# Side-chain changes in a nanobody against a stress-response A/B barrel protein

The nanobody covers a helical face and a neighbouring strand of its target, a stress-response A/B barrel domain-containing protein from leotiomyceta. This surface mixes exposed hydrophobic side chains and glycines with several glutamates.

Target: MAIYHIVLFKLKPGVTQTQISTLRTAGAALVGRIPGLRSFKLGPPLASTAFLAQGWELGVHTVFDNEETLLGYVGHEAHKEFQRLREPMTTEILAFDMEFDE

Starting nanobody: QVQLQESGGGLVQAGGSLRLSCAASGNLSGMLYMGWYRQAPGKERELVAGITSKGRTNYADSVKGRFTISRDNAKNTVYLQMNSLKPEDTAVYYCAVVIARFGPLNDYYAYWGQGTQVTVSS

A model of the two together, with the target as the first chain:
Amino acid sequence: MAIYHIVLFKLKPGVTQTQISTLRTAGAALVGRIPGLRSFKLGPPLASTAFLAQGWELGVHTVFDNEETLLGYVGHEAHKEFQRLREPMTTEILAFDMEFDE
Amino acid sequence: QVQLQESGGGLVQAGGSLRLSCAASGNLSGMLYMGWYRQAPGKERELVAGITSKGRTNYADSVKGRFTISRDNAKNTVYLQMNSLKPEDTAVYYCAVVIARFGPLNDYYAYWGQGTQVTVSS
């Protein structure tokens, strides 16, 4: 029933650590604003194994109560705000969603 | 591209009812969700009601028991029946579809209508 919404990004050349920090902070602020969003984490691959990441440079891990809360979030203004920050930073996205019984 | 045509907004007295409709057209491959969102002046756009391609629904707490979302799959049309309207329901109501797309930017995307004004007078 719960959804683990995982998104990986490839970054444009020149993206700074300040831009990444701004994006992380914007994402974290969504928890409590978006109904059914339980957790939002954003970060780079683990340094010691980053060579396995095949060029994926940043990841988002989120947990939603169910599928309909995930899909409703996509249309929410706060998600649109996050996307405006993210879009100029990224060249590729991979979304991977997992359903879990709790 | 995706086009959304909203209709059914207007002015109504408190306690009254309205029915909004939204017809989706264009490239709807991968559509997973249709919903209604609203934005009052000075406020953030919020989810009102949505329905998944599997028929599961979700509602904002403020409208539960008063509003009902439904869809006509043959027409790619979603409806919002709004009963027992209150002045605080006054807003621009936007229809949206959520679509999964493949490509370098594999993600969920929302596409929006122009919005329809609902005004509830006391």
């Amino acid at each position: 029933m719960a959804i683990y919404h995982i998104v990986l990004f490839k970054l444009k050349p020149g993206v700074t650590q300040t831009q990444i920090s701004t994006l992380r902070t914007a994402g974290a602020a969504l928890v409590g604003r978006i109904p059914g969003l339980r957790s939002f984490k954003l970060g780079p691959p683990l340094a010691s194994t980053a060579f396995l990441a095949q060029g994926w440079e940043l990841g988002v891990h989120t947990v939603f109560d169910n599928e309909e809360t995930l899909l409703g979030y996509v249309g929410h203004e706060a998600h649109k705000e996050f996307q405006r920050l993210r879009e100029p930073m990224t060249t590729e996205i991979l979304a991977f969603d997992m359903e879990f019984d709790e | 591209q995706v086009q959304l045509q909203e209709s059914g907004g207007g002015l109504v007295q408190a306690g009254g009812s309205l029915r909004l409709s939204c017809a989706a057209s264009g490239n709807l491959s991968g559509m997973l969700y249709m919903g209604w969102y609203r934005q009052a002046p000075g406020k953030e756009r919020e989810l009102v009601a949505g329905i998944t391609s599997k028929g599961r629904t979700n509602y904002a707490d403020s409208v539960k028991g008063r509003f009902t979302i439904s869809r006509d799959n043959a027409k790619n049309t979603v409806y919002l029946q709004m009963n027992s309207l209150k002045p605080e329901d006054t807003a621009v109501y936007y229809c949206a579809v959520v679509i999964a797309r493949f490509g370098p930017l594999n993600d969920y995307y929302a596409y929006w209508g122009q919005g329809t004004q609902v005004t509830v007078s006391s």

All structures and effects on binding here are computed predictions, not measurements. Residues are numbered sequentially along each chain, without an antibody scheme. Each variant changes the running best, which at first is the starting nanobody.

## Asn58Ser

Q: Say we engineer Asn58Ser into the binder. Is the prediction a gain, a loss, or no real change in binding?

A: A loss. In CDR2, Asn58 rests against target Glu68 and hydrogen-bonds to its backbone. Serine keeps the contact but loses the bond, probably because it is shorter. Farther away, binder Pro104 loses its backbone hydrogen bond with target Ile93.

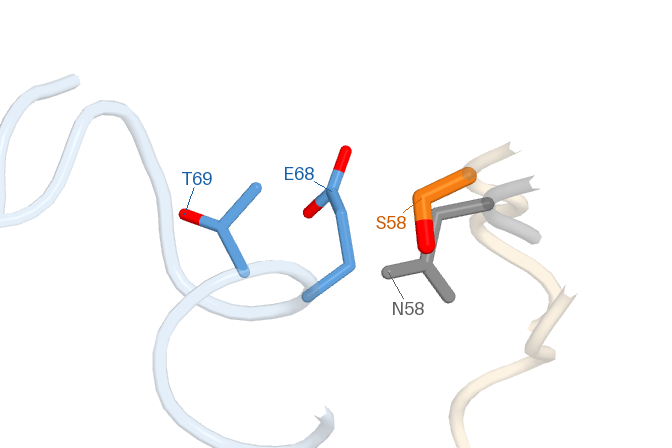
Asn58Ser, with the old side chain in gray, the new one in orange, and target Glu68 and Thr69 in blue. Here and below, any dashes link polar atoms that lie close in one sampled model; the text follows the consensus of the predictions, so the two can differ.

## Val98Ser

Q: Should Val98Ser be considered a downgrade from the running best?

A: Yes, a large predicted downgrade. Val98 in CDR3 makes a hydrophobic contact with target Val74. The serine variant cannot be placed reliably on the target, suggesting that a small polar group is a poor partner for this nonpolar spot.

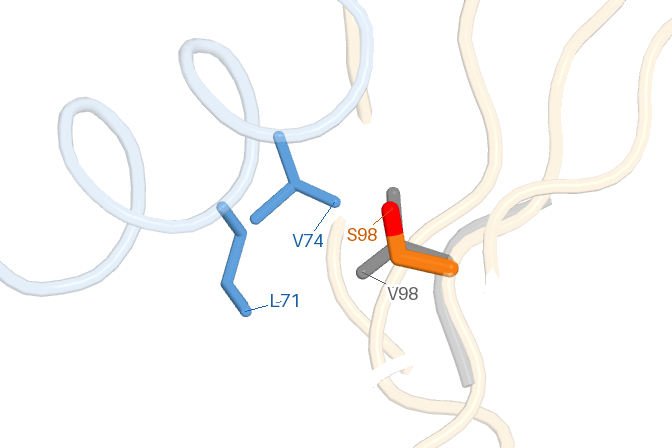
Val98Ser overlaid on the earlier design's pose, near target Leu71 and Val74.

## Leu32Ile

Q: Does Leu32Ile improve or worsen predicted binding?

A: Neither; it looks neutral. Leu32 in CDR1 lies against target Leu71, and isoleucine, with the same size and hydrophobic character, does likewise. Leucine stays.

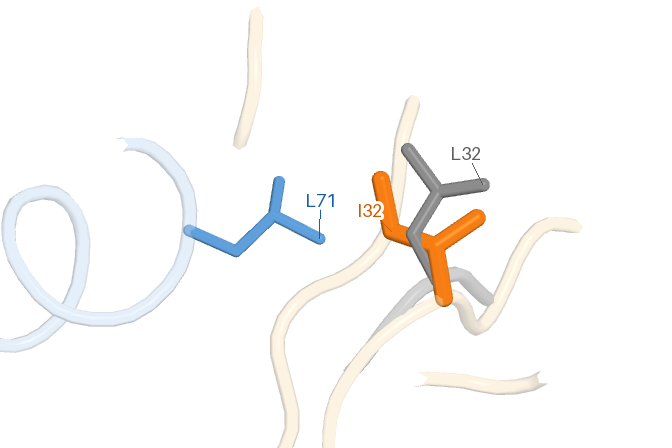
Leu32Ile beside target Leu71.

## Leu32Trp

Q: Is Leu32Trp expected to reduce binding?

A: Yes, sharply. Where leucine fits against target Leu71, tryptophan leaves the complex without a dependable arrangement. Hydrophobicity alone seems insufficient, and the double ring may be too bulky.

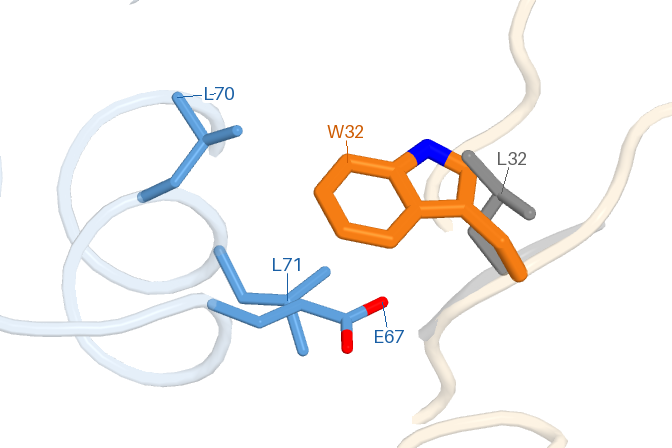
Leu32Trp with target Glu67, Leu70 and Leu71.

## Tyr33His

Q: Suppose the binder carries Tyr33His. Gain, loss, or no real change?

A: A large predicted loss. Tyr33 in CDR1 spreads across target Glu68, Leu71 and Gly72. With histidine, the binder's placement becomes uncertain. The smaller, more polar ring probably covers this stretch of helix less well.

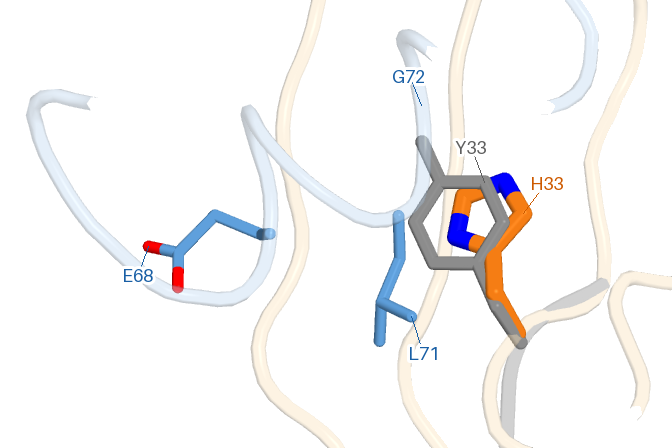
Tyr33His superimposed on the earlier design's pose, with target Glu68, Leu71 and Gly72.

## Ile99Val

Q: Would Ile99Val count as a downgrade from the running best?

A: No, it is a predicted upgrade and is carried forward. Neither residue at this CDR3 position keeps a steady contact with the target, but new contacts appear elsewhere. Binder Leu105 meets target Thr91, the backbone of binder Tyr108 hydrogen-bonds to target Gln83, and binder Trp112 bonds to the backbone of target Gly75. The effect looks indirect: a smaller side chain may let the loop settle more closely.

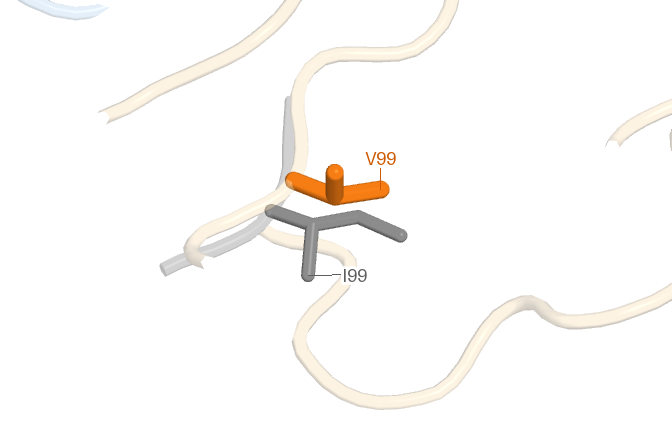
Ile99Val, with no target residue near enough to be drawn.

## Asn106Ser

Q: Can you tell whether Asn106Ser improves or worsens binding?

A: Neither, by prediction, so asparagine stays. Asn106 in CDR3 only grazes target Ile93, and serine only grazes target Ile93 and Ala95. A few contacts disappear elsewhere without evident cost, and this side chain seems to contribute little.

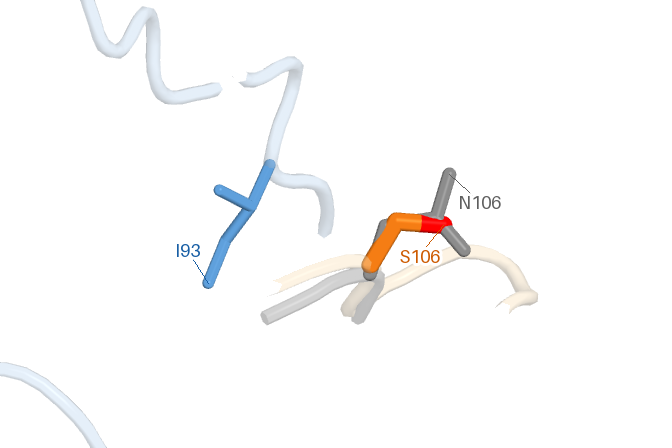
Asn106Ser near target Ile93.

## Pro104Arg

Q: Does Pro104Arg reduce modelled binding?

A: Yes, it reduces it. Pro104 in CDR3 forms a backbone-to-backbone hydrogen bond with Ile93 on the target strand. Arginine preserves this and adds contact with target Glu92. However, binder Leu105 leaves target Thr91, and binder Tyr108 loses its bond to target Gln83. Proline's rigid ring may hold the loop in a shape that serves its neighbours.

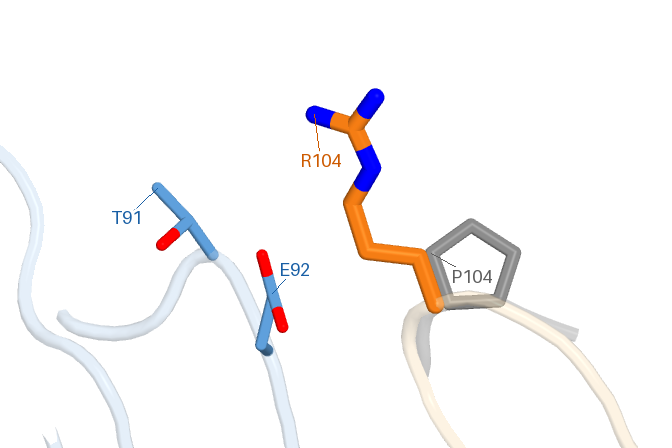
Pro104Arg beside target Thr91 and Glu92.

## Tyr108Thr

Q: Say we introduce Tyr108Thr. Does computed binding rise, fall, or hold?

A: It falls steeply. Tyr108 in CDR3 touches target His5 and Val74 and hydrogen-bonds to target Asp97, besides its backbone bond to Gln83. Threonine retains only the Val74 contact, and is probably too short and polar to fill the space.

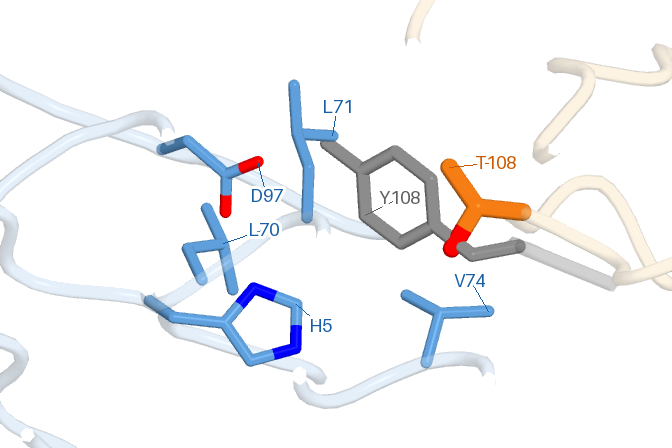
Tyr108Thr with target His5, Leu70, Leu71, Val74 and Asp97.

## Arg56Ser

Q: Is Arg56Ser a step down from the running best?

A: Yes, a predicted step down. Arg56 in CDR2 forms salt bridges with target Glu67 and Glu68, whereas serine merely brushes Glu68. This acidic patch appears to reward a long, positive side chain. Binder Asp107 also loses its links to target Gln83 and Arg86.

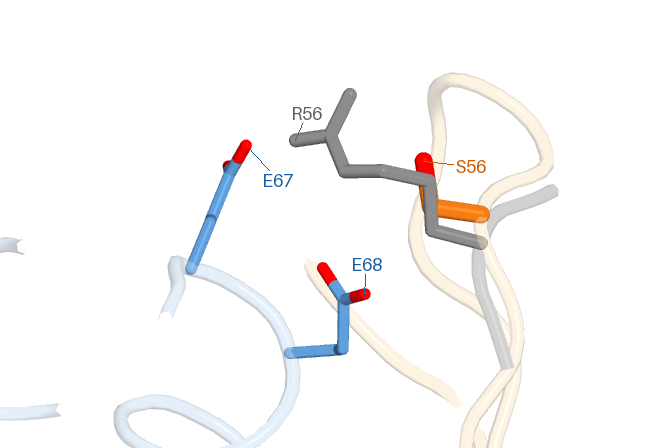
Arg56Ser facing target Glu67 and Glu68.

## Tyr108Ile

Q: Is Tyr108Ile predicted to improve or worsen binding?

A: To worsen it. Isoleucine touches target Leu70 and Val74 but gives up tyrosine's contacts with His5, Gln83 and Asp97. Binder Arg45 also comes near the like charge of target Lys80. The loss is milder than with threonine, perhaps because isoleucine offers more nonpolar surface.

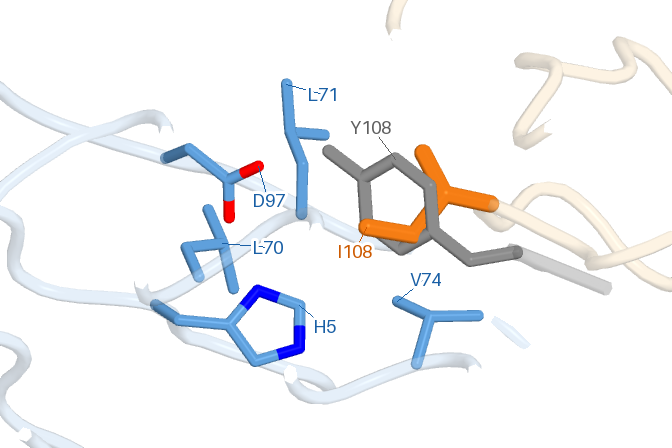
Tyr108Ile among target His5, Leu70, Leu71, Val74 and Asp97.

## Asp107Glu

Q: Does Asp107Glu weaken binding to the target?

A: No, predicted binding holds. Asp107 in CDR3 forms a salt bridge with target Arg86, hydrogen-bonds to Gln83 and leans on Ile93. The longer glutamate keeps the bridge and the Ile93 contact, but drops the hydrogen bond and approaches negatively charged target Glu87. Keeping the charge pair may be enough. Aspartate remains in the running best.

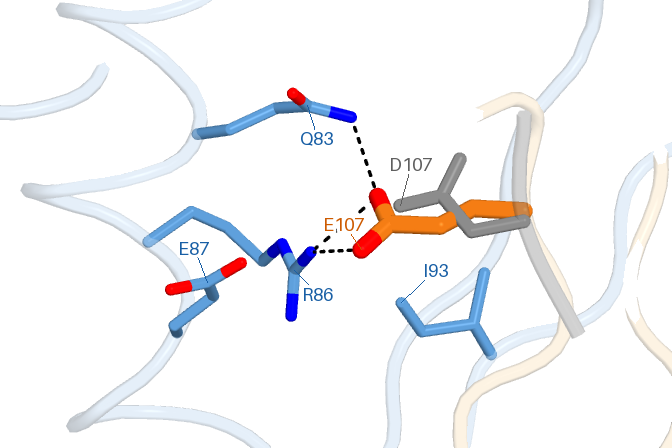
Asp107Glu with target Gln83, Arg86, Glu87 and Ile93.

## Tyr108Phe

Q: Say we build in Tyr108Phe. Gain, loss, or no real change?

A: No real change is predicted, and the variant is not kept. Lacking the hydroxyl, phenylalanine cannot bond to target Asp97, and the backbone bond to target Gln83 goes too. Its ring still meets target His5 and Val74 and adds Leu71. Nonpolar packing appears to matter more here than those hydrogen bonds.

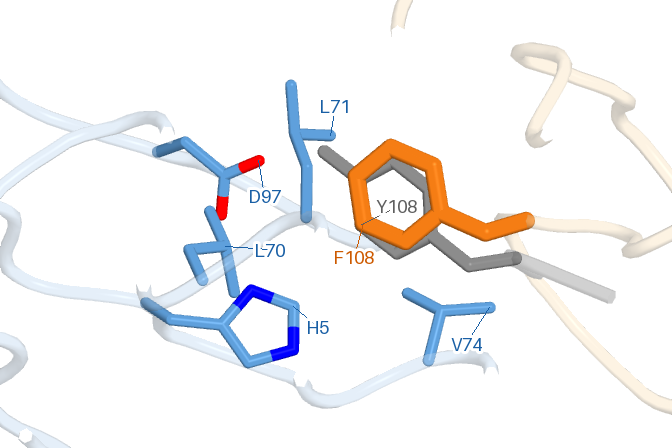
Tyr108Phe near target His5, Leu70, Leu71, Val74 and Asp97.

## Tyr33Met

Q: Should we regard Tyr33Met as a downgrade from the running best?

A: Yes, a computed downgrade. Methionine keeps tyrosine's contact with target Leu71 but not those with Glu68 and Gly72. It costs less than histidine does, suggesting that hydrophobicity does part of the job and tyrosine's broad ring supplies more.

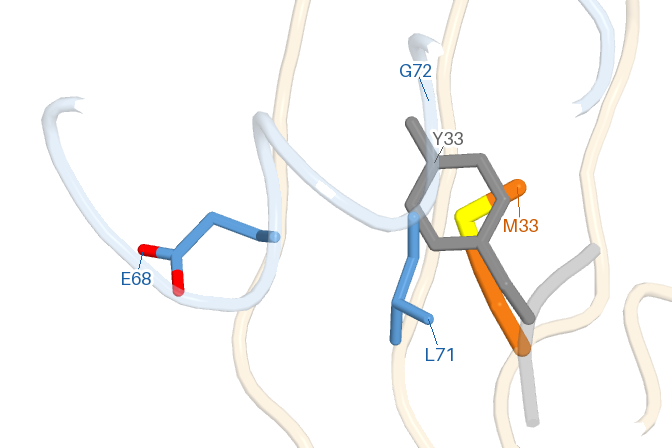
Tyr33Met beside target Glu68, Leu71 and Gly72.

## Asn106Thr

Q: Does Asn106Thr help or harm predicted binding?

A: Neither, and it is not carried forward. Like asparagine, threonine scarcely reaches target Ile93. Together with the serine variant, this points to a peripheral position that accepts different small polar residues.

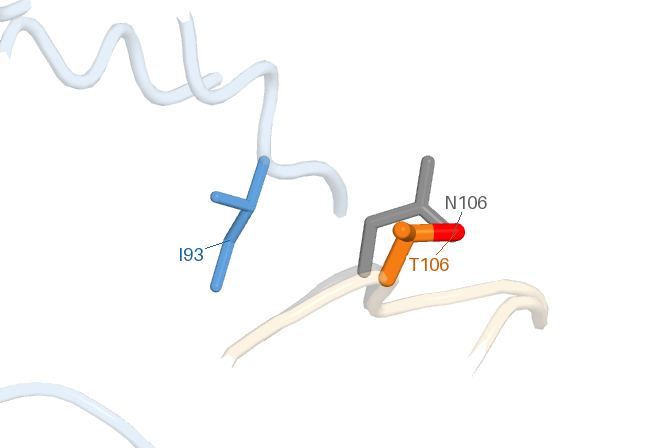
Asn106Thr next to target Ile93.

## Leu32Gly

Q: Does Leu32Gly reduce expected binding?

A: Yes, greatly. Glycine removes the side chain that meets target Leu71, and no trustworthy pose emerges. Lost packing, a looser CDR1, or both could be responsible. Given the isoleucine and tryptophan variants, this position seems to need a medium-sized hydrophobic residue.

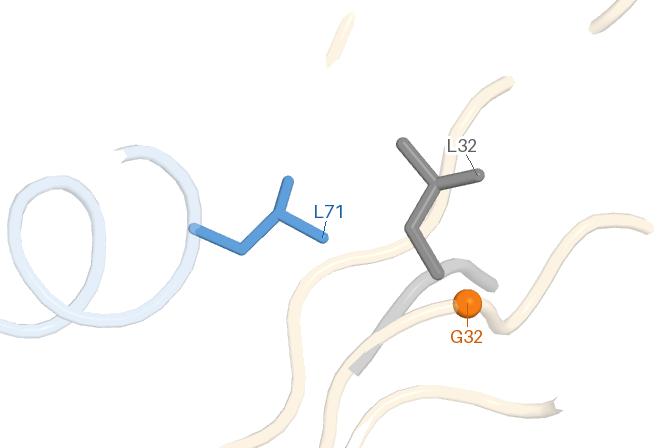
Leu32Gly overlaid on the earlier design's pose, with target Leu71.

## Tyr108Met

Q: Suppose we put Tyr108Met into the binder. Gain, loss, or no real change?

A: A predicted gain, and it joins Val99 in the running best. Methionine gives up target His5 and Asp97 but reaches Leu70, while keeping Val74 and the backbone bond to Gln83. Neighbouring binder Tyr109 gains contact with target Gln83. Isoleucine touches the same hydrophobic pair yet fares worse, so methionine's advantage may be a flexible, unbranched chain that fits without displacing the backbone.

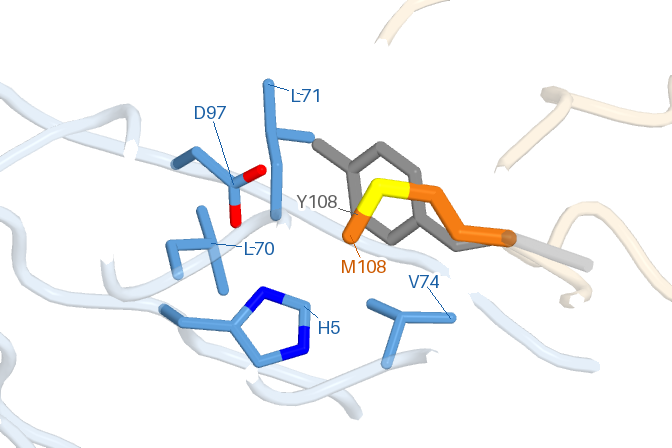
Tyr108Met with target His5, Leu70, Leu71, Val74 and Asp97.

## Pro104Arg

Q: With Met108 now in the binder, is Pro104Arg a downgrade from the running best?

A: Yes, a large predicted downgrade. Arginine again keeps proline's backbone bond with target Ile93, and this time forms a salt bridge with target Glu92. But binder Leu105 loses target Thr91, and binder Asp107 loses target Gln83 and Arg86. A new charge pair apparently cannot repay the disturbance to the rest of the loop.

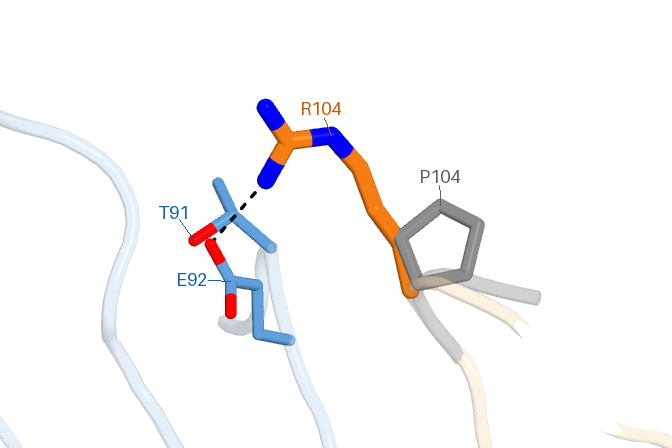
Pro104Arg with target Thr91 and Glu92.

## The resulting design

The best design overall carries Ile99Val and Tyr108Met. It is predicted to bind far better than the starting nanobody, and its interface is modelled with confidence.

Final nanobody: QVQLQESGGGLVQAGGSLRLSCAASGNLSGMLYMGWYRQAPGKERELVAGITSKGRTNYADSVKGRFTISRDNAKNTVYLQMNSLKPEDTAVYYCAVVVARFGPLNDMYAYWGQGTQVTVSS

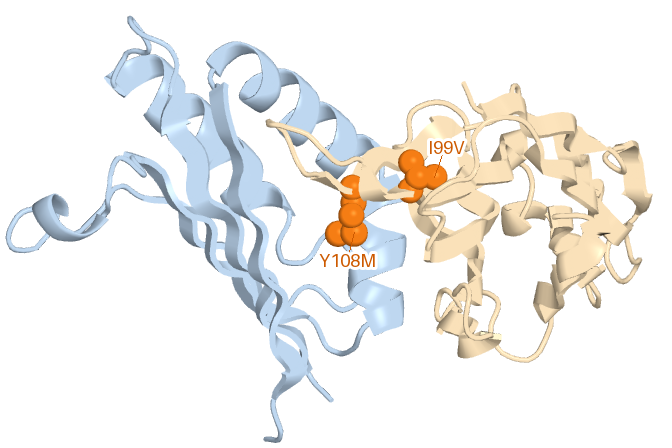
The whole final complex, with the target pale blue, the binder pale orange, and the side chains changed by Ile99Val and Tyr108Met as orange spheres.

## What this target wants from a binder

The predictions favor well-fitted nonpolar cover over target Leu70, Leu71 and Val74. On the binder, that means leucine or isoleucine at 32, tyrosine at 33, valine at 98 and methionine at 108, where tyrosine and phenylalanine come next. Valine at 99 appears to help indirectly.

Around that core, they favor binder Arg56 against target Glu67 and Glu68, binder Asn58 for its bond to the helix backbone, and binder Pro104 beside the target strand. Either acidic residue at binder position 107 pairs with target Arg86, and position 106 tolerates small polar alternatives.

The changes to avoid in the binder are extremes of size at 32, histidine or methionine at 33, serine at 56, 58 or 98, the beta-branched threonine and isoleucine at 108, and arginine at 104, even when it offers a new salt bridge.